Reshaping a nanobody against thioredoxin

The starting design is a 112-residue nanobody that sits against a helix and the neighbouring strands of thioredoxin from Peptostreptococcus. Every structure here is computed rather than measured, as is every call on whether binding rises, falls or holds.

Target sequence: MKLLVWNKENSIEDVIKKDKIVILEFGSEVCGACKSINYKLSNWIEEREGIVGYYIAVEDNMELAAELGIFSSPVVMVYVEEALTIREAGYFGLEQILKDILRYKNLLEDK

Starting nanobody: EVQLVESGGGLVQAGGSLRLSCVASGITSSIYFMAWYRQPPGNERDWVATIIVRRIEYADSVKGRFTVSRDNAKNTLYLQMNSLEPEDTATYYCWDLFNEIWGQGTLVTVSS

The two are predicted to dock like this:
């Protein structure tokens, strides 16, 4: 199962409120790494509560990408209770991002 | 590497106010999961306040007198301290809950 597809009629503010943790993946058809990231992220999210993800095609959302300063792909942004906590672009280790998200999730739950 | 630098400490009379700053720097800095601690002379560090995104909790001894706030543009956490008492004398530290790092501390001395 893939990430949810961005609906242009939703605002970024509405989307980041969808759950405690919201992951945005910006990608494109010409981005080779984007398919692998999309697949891994989709599978990882599917197993977890309190986390939702969106895939945003940059070529279809150029105004939003410009507003967020996104000039290349892939980009991963993670909002924790609407706060931007992770932003990685170009070359990054997805596994470390996923570990950081779980650490934020644990801190929110503070057992 | 994340670093925390506190500032704003000093000498103040009882009843006075100070605002402490904690500037976070580094590749992965997060001021959303932070805490303030203080270490009175000759004592262990005591918890003062914690901020987890929007939730702020205070130690009973500082409730109503201390306020935590954040300036995202400056990547800075603040501790506004009002109605200061001699018992508030301590070195104040910020703590990054996510990265588990301390700042160097800033000394606050409250005279009677």
């Amino acid at each position: 199962m893939k990430l949810l597809v961005w609906n242009k009629e939703n605002s970024i503010e509405d989307v980041i409120k969808k759950d405690k943790i919201v992951i945005l993946e910006f990608g494109s058809e010409v981005c080779g790494a984007c398919k692998s990231i999309n697949y891994k992220l989709s599978n990882w999210i599917e197993e977890r509560e309190g986390i939702v993800g969106y895939y945003i095609a940059v070529e279809d959302n150029m105004e939003l990408a410009a507003e967020l300063g996104i000039f290349s792909s892939p980009v991963v942004m993670v909002y924790v209770e609407e706060a931007l906590t992770i932003r990685e672009a170009g070359y990054f280790g997805l596994e470390q991002i996923l570990k950081d998200i779980l650490r934020y999730k644990n801190l929110l739950e503070d057992k | 590497e994340v670093q925390l630098v506190e500032s704003g400490g000093g000498l103040v009379q009882a009843g006075g106010s100070l605002r402490l700053s904690c500037v976070a720097s580094g590749i992965t800095s997060s001021i959303y999961f932070m805490a303030w601690y203080r270490q009175p002379p000759g004592n262990e560090r005591d918890w003062v306040a914690t901020i987890i995104v929007r939730r702020i909790e205070y130690a009973d001894s500082v409730k109503g007198r201390f306020t935590v706030s954040r300036d995202n543009a400056k990547n800075t956490l603040y501790l506004q301290m009002n109605s200061l008492e001699p018992e508030d004398t301590a070195t104040y530290y910020c703590w990054d809950l996510f990265n588990e790092i301390w700042g160097q501390g800033t000394l606050v001395t409250v005279s009677s």

Numbering is sequential along each chain, with no antibody scheme. The nanobody's CDR1 rests Y32 on target A83 and sets F33 against a hydrophobic patch of V80, Y104, L107 and L108. In CDR2, V53 meets target E81, while R54 and R55 form salt bridges with target E82 and E81. CDR3 lays L97 and F98 on the helix. Each design makes swaps in the parent, the best nanobody so far.

R54 pairs with target E82, and F98 covers target D100, R103, Y104 and L107. Is a design with R54K and F98L worth synthesizing for tighter binding? No, it is predicted to bind far worse. It finds no reliable pose, and either swap could be responsible.

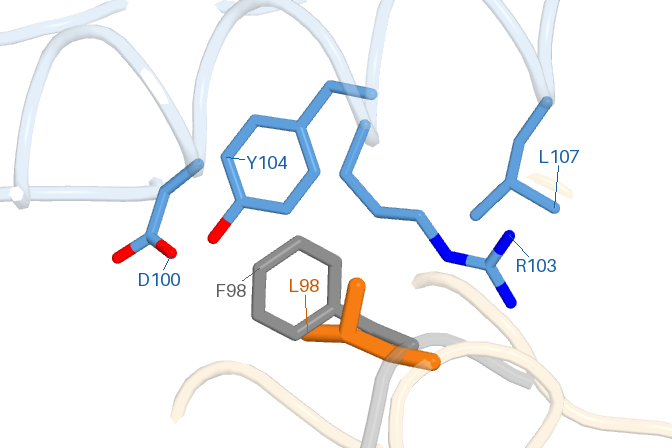
F98L beside target D100, R103, Y104 and L107, with the old side chain gray, the new one orange and target residues blue. In every panel, a dashed line is a polar contact in that particular model; a bond that most other predictions lack is treated as absent in the text.

Y32 leans on target A83, and F98 on the helix. Does pairing Y32F with F98V hurt or help? Neither, by prediction, so the parent stays. F32 adds target T85, the smaller V98 holds only target R103 and Y104, and target V80 passes from binder F33 to V53. Gains and losses may balance.

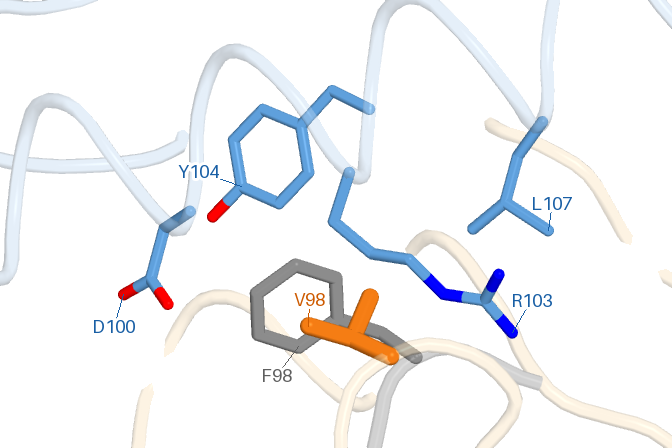
F98V with target D100, R103, Y104 and L107.

I52, in CDR2, grazes target L107 and L108. Is I52P one to keep or cut? Cut: computed binding falls sharply, with no dependable pose. Proline restricts the backbone and removes an amide hydrogen, which may distort the loop.

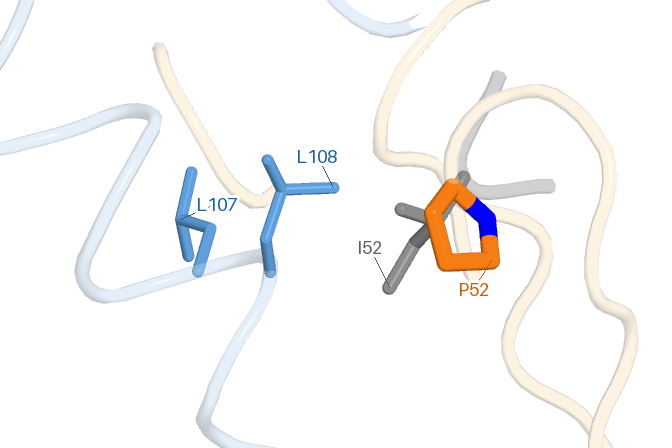
I52P near target L107 and L108.

N99, in CDR3, has no lasting contact with the target. Does N99R make binding tighter, looser or the same? Tighter, as modelled, and this becomes the parent. R99 only brushes target Y104, so direct contacts do not explain the gain, though its charge may suit the acidic target D100.

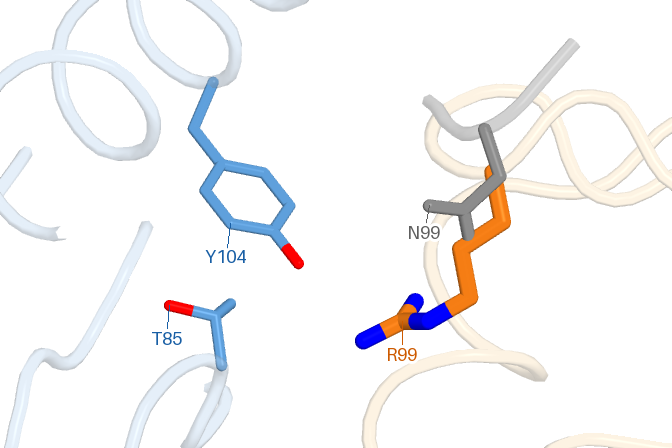
N99R with target T85 and Y104.

F98 still spans target D100, R103, Y104 and L107. Would F98H strengthen the grip? No, the predicted grip is much weaker and the pose uncertain. Histidine keeps a ring but is more polar, probably a poor match for the helix's tyrosine and leucine.

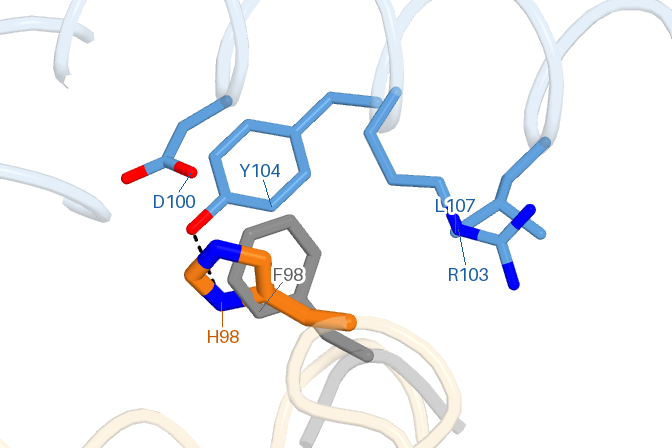
F98H against target D100, R103, Y104 and L107.

In this parent, R55 hydrogen-bonds to the backbone of target L108. Is R55M worth making? No, expected binding is far worse, and no clear pose emerges. Methionine lacks arginine's charge and hydrogen-bond donors, which likely matter here.

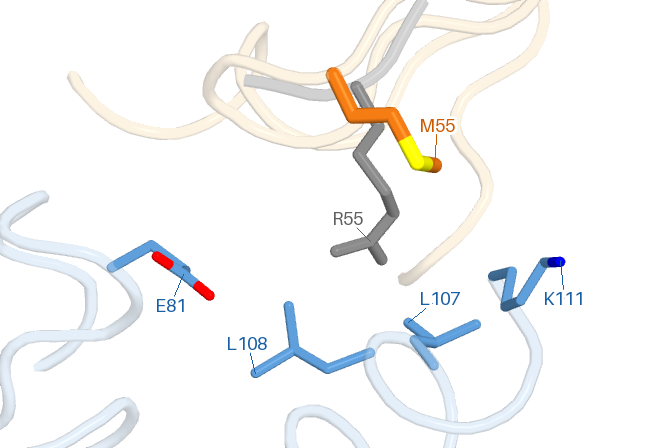
R55M among target E81, L107, L108 and K111.

Y32 touches target A83, R54 bridges to target E82, and L97 has a backbone hydrogen bond to target R103. Do Y32L, R54W and L97F together hurt or help? They hurt predicted binding badly, leaving no trustworthy pose. A lost ring, a lost charge or added bulk could each contribute.

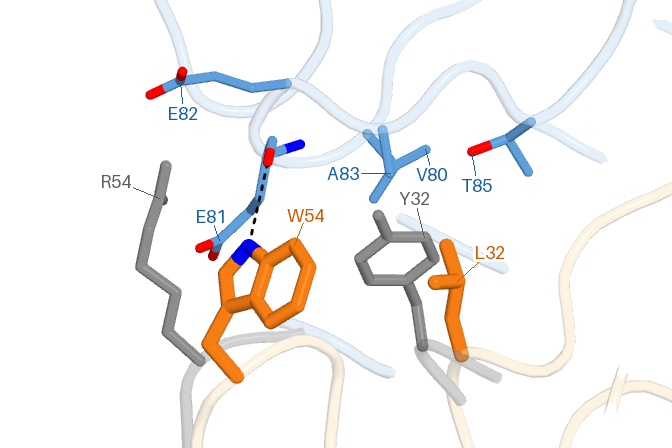
Y32L and R54W with target V80, E81, E82, A83 and T85.

What is the call on Y32M alone, replacing the ring on target A83 with a flexible chain? Cut, because modelled binding worsens greatly. M32 still reaches that alanine, so the contacts do not show why. A flat, rigid ring may simply sit better there.

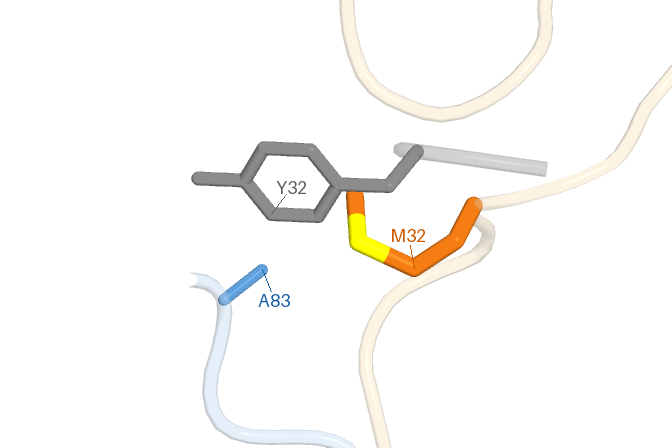
Y32M next to target A83.

S29, in CDR1, lies against target T85. Is binding tighter, looser or the same with S29V? About the same, by computation, and the parent stands. V29 touches target L84 as well as T85, but the extra nonpolar contact apparently buys little.

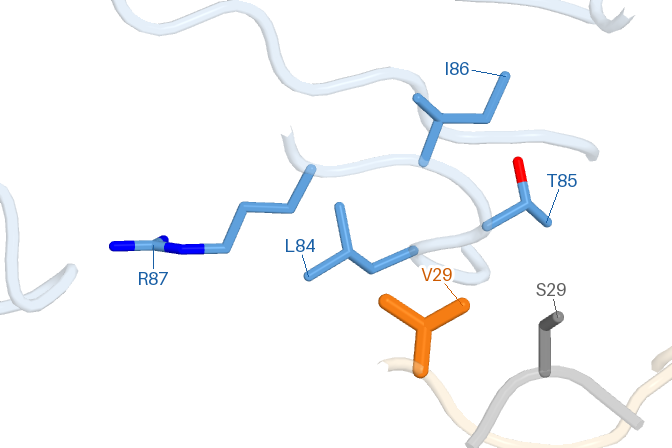
S29V near target L84, T85, I86 and R87, with the old binder overlaid on the new pose.

Would Y32F by itself, removing just the hydroxyl from the ring on target A83, strengthen the grip? No, it is predicted to weaken it. F32 touches both target A83 and T85, so lost packing is no explanation. The position may prefer a ring that carries a polar group.

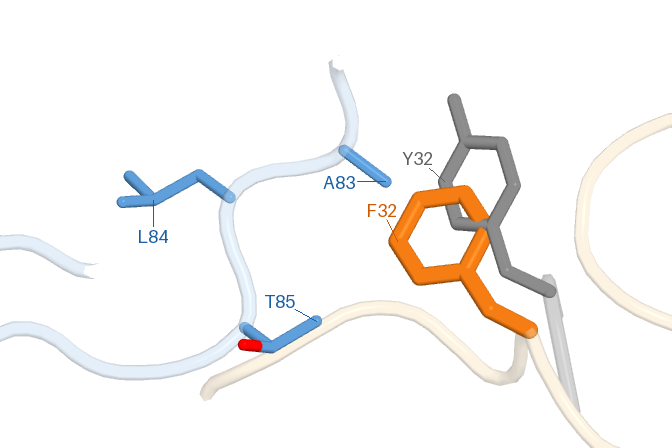
Y32F alongside target A83, L84 and T85.

F98 lies across target D100, R103, Y104 and L107. Is F98V worth synthesizing on its own? Yes, likely: computed binding improves, making this the parent. V98 gives up target L107 and R54 loses its salt bridge, but Y32 gains target T85, and R99 now reaches target Q96 and forms a salt bridge with D100. The compact valine may let its neighbour settle onto the helix. Earlier, Y32F may have masked the benefit, or R99 may have been needed.

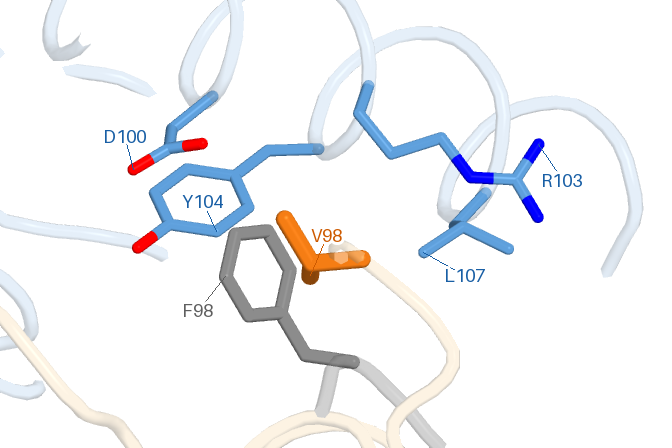
F98V facing target D100, R103, Y104 and L107.

S30 skims target T85 and Y104, while F33 covers the hydrophobic patch. Do S30D and F33M hurt or help? They hurt, with a steep predicted loss and no settled pose. Removing the ring from that patch is a plausible cause, but the new negative charge could also be to blame.

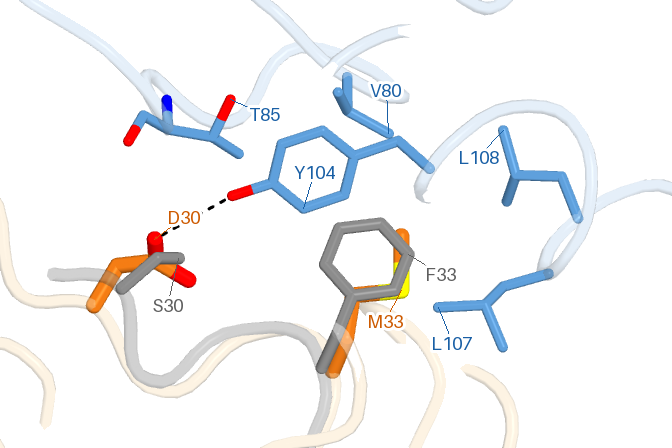
F33M and S30D with target V80, T85, Y104, L107 and L108.

V53 now makes only glancing contact with target V80, E81 and A83. Should V53K be kept or cut? Cut, as expected binding is far poorer and the pose unresolved. Despite the nearby glutamate, lysine may be costly to bury partly beside valine and alanine.

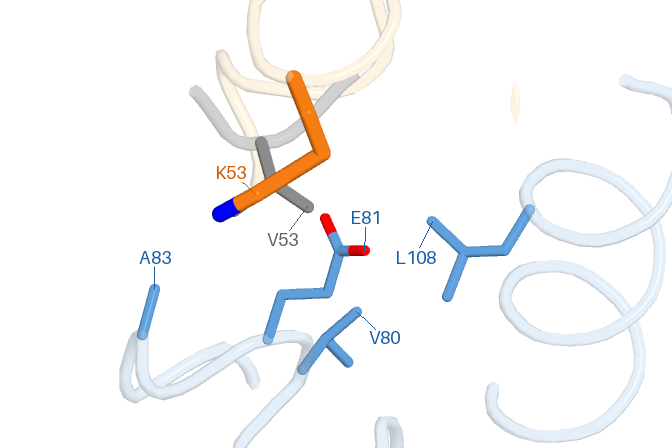
V53K near target V80, E81, A83 and L108.

S30 and V53 touch the target lightly, and Y32 rests on target A83 and T85. What is the verdict on S30R, Y32W and V53M together? Tighter, the prediction says, and all three enter the parent. R30 grazes target L84 and T85, W32 keeps the tyrosine's partners, and M53 presses on target V80 and E81. R99 also packs against target D100. Methionine's longer nonpolar reach may help, though no single swap can take the credit.

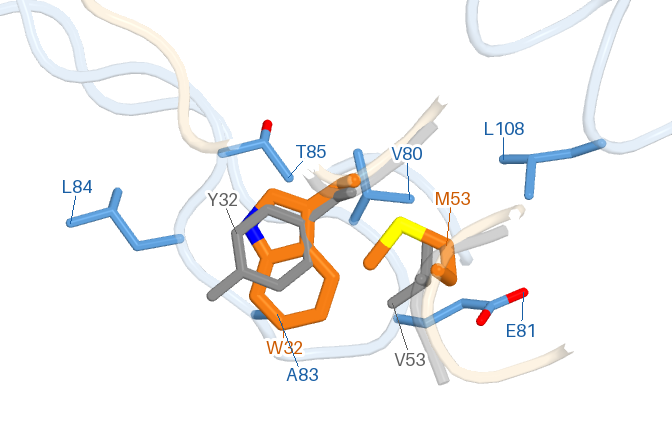
V53M and Y32W with target V80, E81, A83, L84, T85 and L108.

E57, in CDR2, just reaches target K111, while R99 lies on target Q96 and pairs with D100. Would E57Y with R99N strengthen the grip? No, the modelled grip weakens greatly. Y57 settles against target K111, but N99 holds nothing steadily. The lost salt bridge is the likelier cause, though it is not isolated.

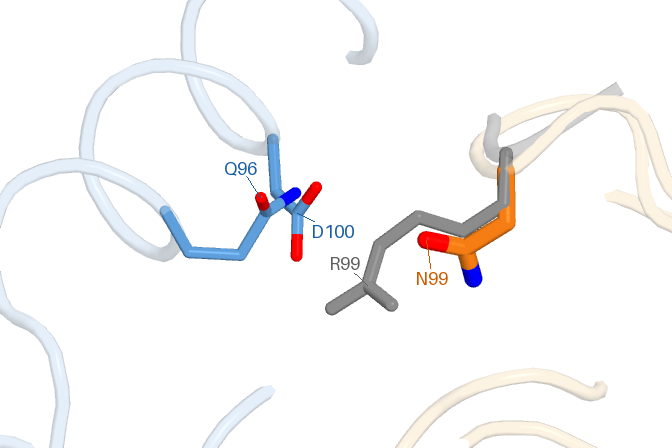
R99N beside target Q96 and D100.

R30 brushes target L84 and T85, M53 sits on target V80 and E81, and R55 pairs with that glutamate. Is the combination of R30S, M53A and R55T worth making? No, it is expected to bind worse. S30 makes only light contact, A53 loses target V80, and T55 trades the salt bridge for packing and a hydrogen bond with target K111. R99 also loses its packing against target D100. New contacts from F33, I52 and R54 to target V80, L108 and E81, respectively, apparently do not compensate.

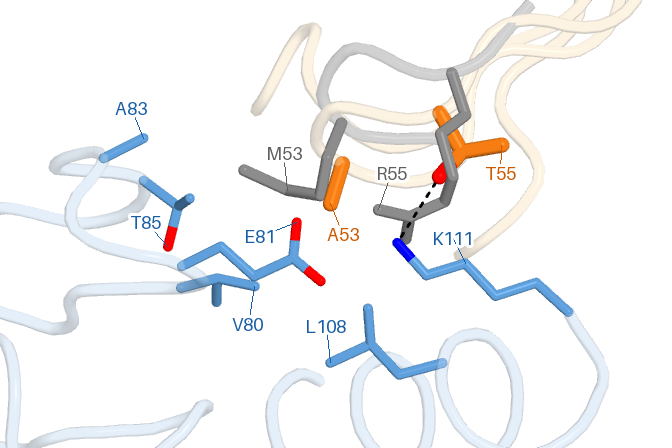
M53A and R55T with target V80, E81, A83, T85, L108 and K111.

R55 and R99 form salt bridges with target E81 and D100. Does combining R55H and R99N hurt or help? It hurts computed binding severely. H55 merely grazes target K111, and N99 has no stable partner. Both bridges are gone, suggesting again that these acidic spots favor positive partners.

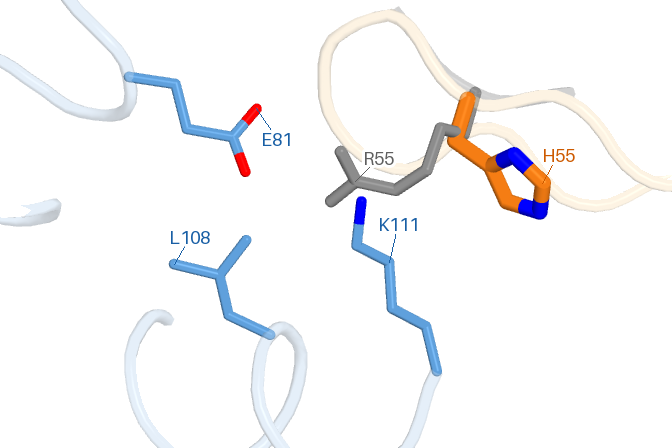
R55H near target E81, L108 and K111.

S29 skims target T85 and I86, F33 lies on target Y104, L107 and L108, and I52 brushes those leucines. What is the call on S29E, F33S and I52Y? Cut: predicted binding drops a long way, with no convincing pose. Serine probably leaves the hydrophobic patch uncovered, although the added charge or bulk could matter too.

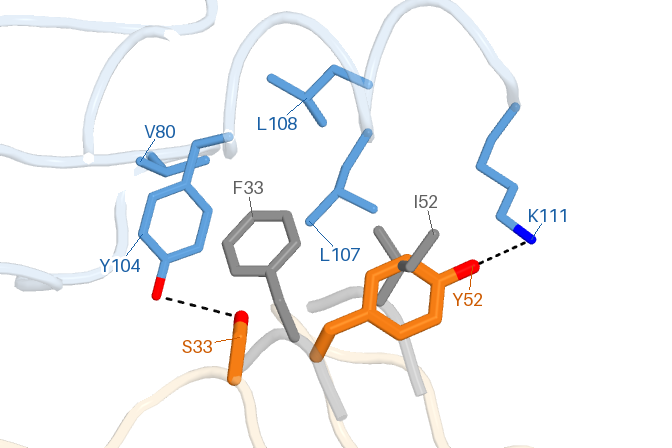
I52Y and F33S with target V80, Y104, L107, L108 and K111.

I27, in CDR1, has no consistent target contact, and W32 rests on target A83 and T85. Do I27Y and W32Y leave binding tighter, looser or the same? Tighter, by prediction, so both are kept. Y27 stays off the target and Y32 keeps the same partners, while F33 regains target V80 and R54 loses a hydrogen bond to the backbone of target E81. CDR1 may sit a little differently, but the contacts do not reveal which swap helps.

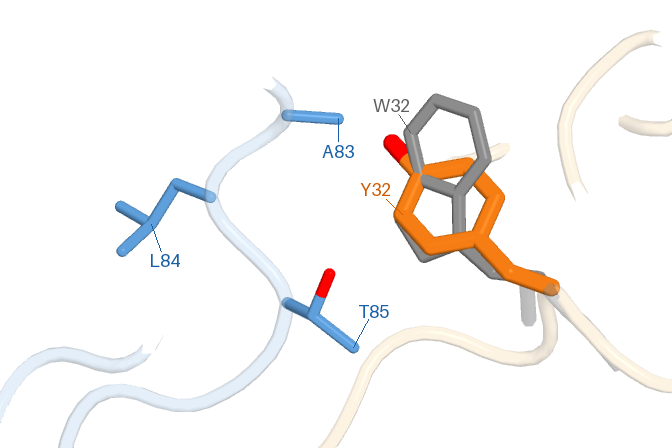
W32Y beside target A83, L84 and T85.

That design is the best overall, with predicted binding far better than the start and a confidently modelled interface. It carries I27Y, S30R, V53M, F98V and N99R.

Final nanobody: EVQLVESGGGLVQAGGSLRLSCVASGYTSRIYFMAWYRQPPGNERDWVATIIMRRIEYADSVKGRFTVSRDNAKNTLYLQMNSLEPEDTATYYCWDLVREIWGQGTLVTVSS

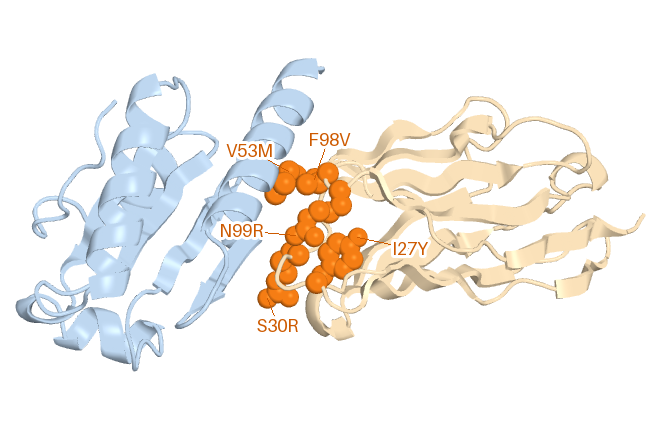
The final complex, with the target pale blue, the binder pale orange and side chains that differ from the start as orange spheres.

The predictions favor a binder with a nonpolar centre. F33 covers target V80, Y104, L107 and L108, and M53 adds packing on target V80 and E81. Position 98 does best with a compact valine against target D100, R103 and Y104, while its neighbour L97 rests on target L107. Position 32, over target A83 and T85, favors an aromatic ring with a polar group, with tyrosine beating both phenylalanine and methionine.

Around that centre, they favor matched charges: arginines at 55 and 99 for target E81 and D100. In the final model, binder E100 also pairs with target R103, T28 hydrogen-bonds to target E88, and R30 bonds backbone to backbone with target T85, though none of these three is tested alone. The predictions argue against proline at 52, lysine at 53, methionine at 55 and histidine at 98. Combined swaps also warn against giving up F33 or R99.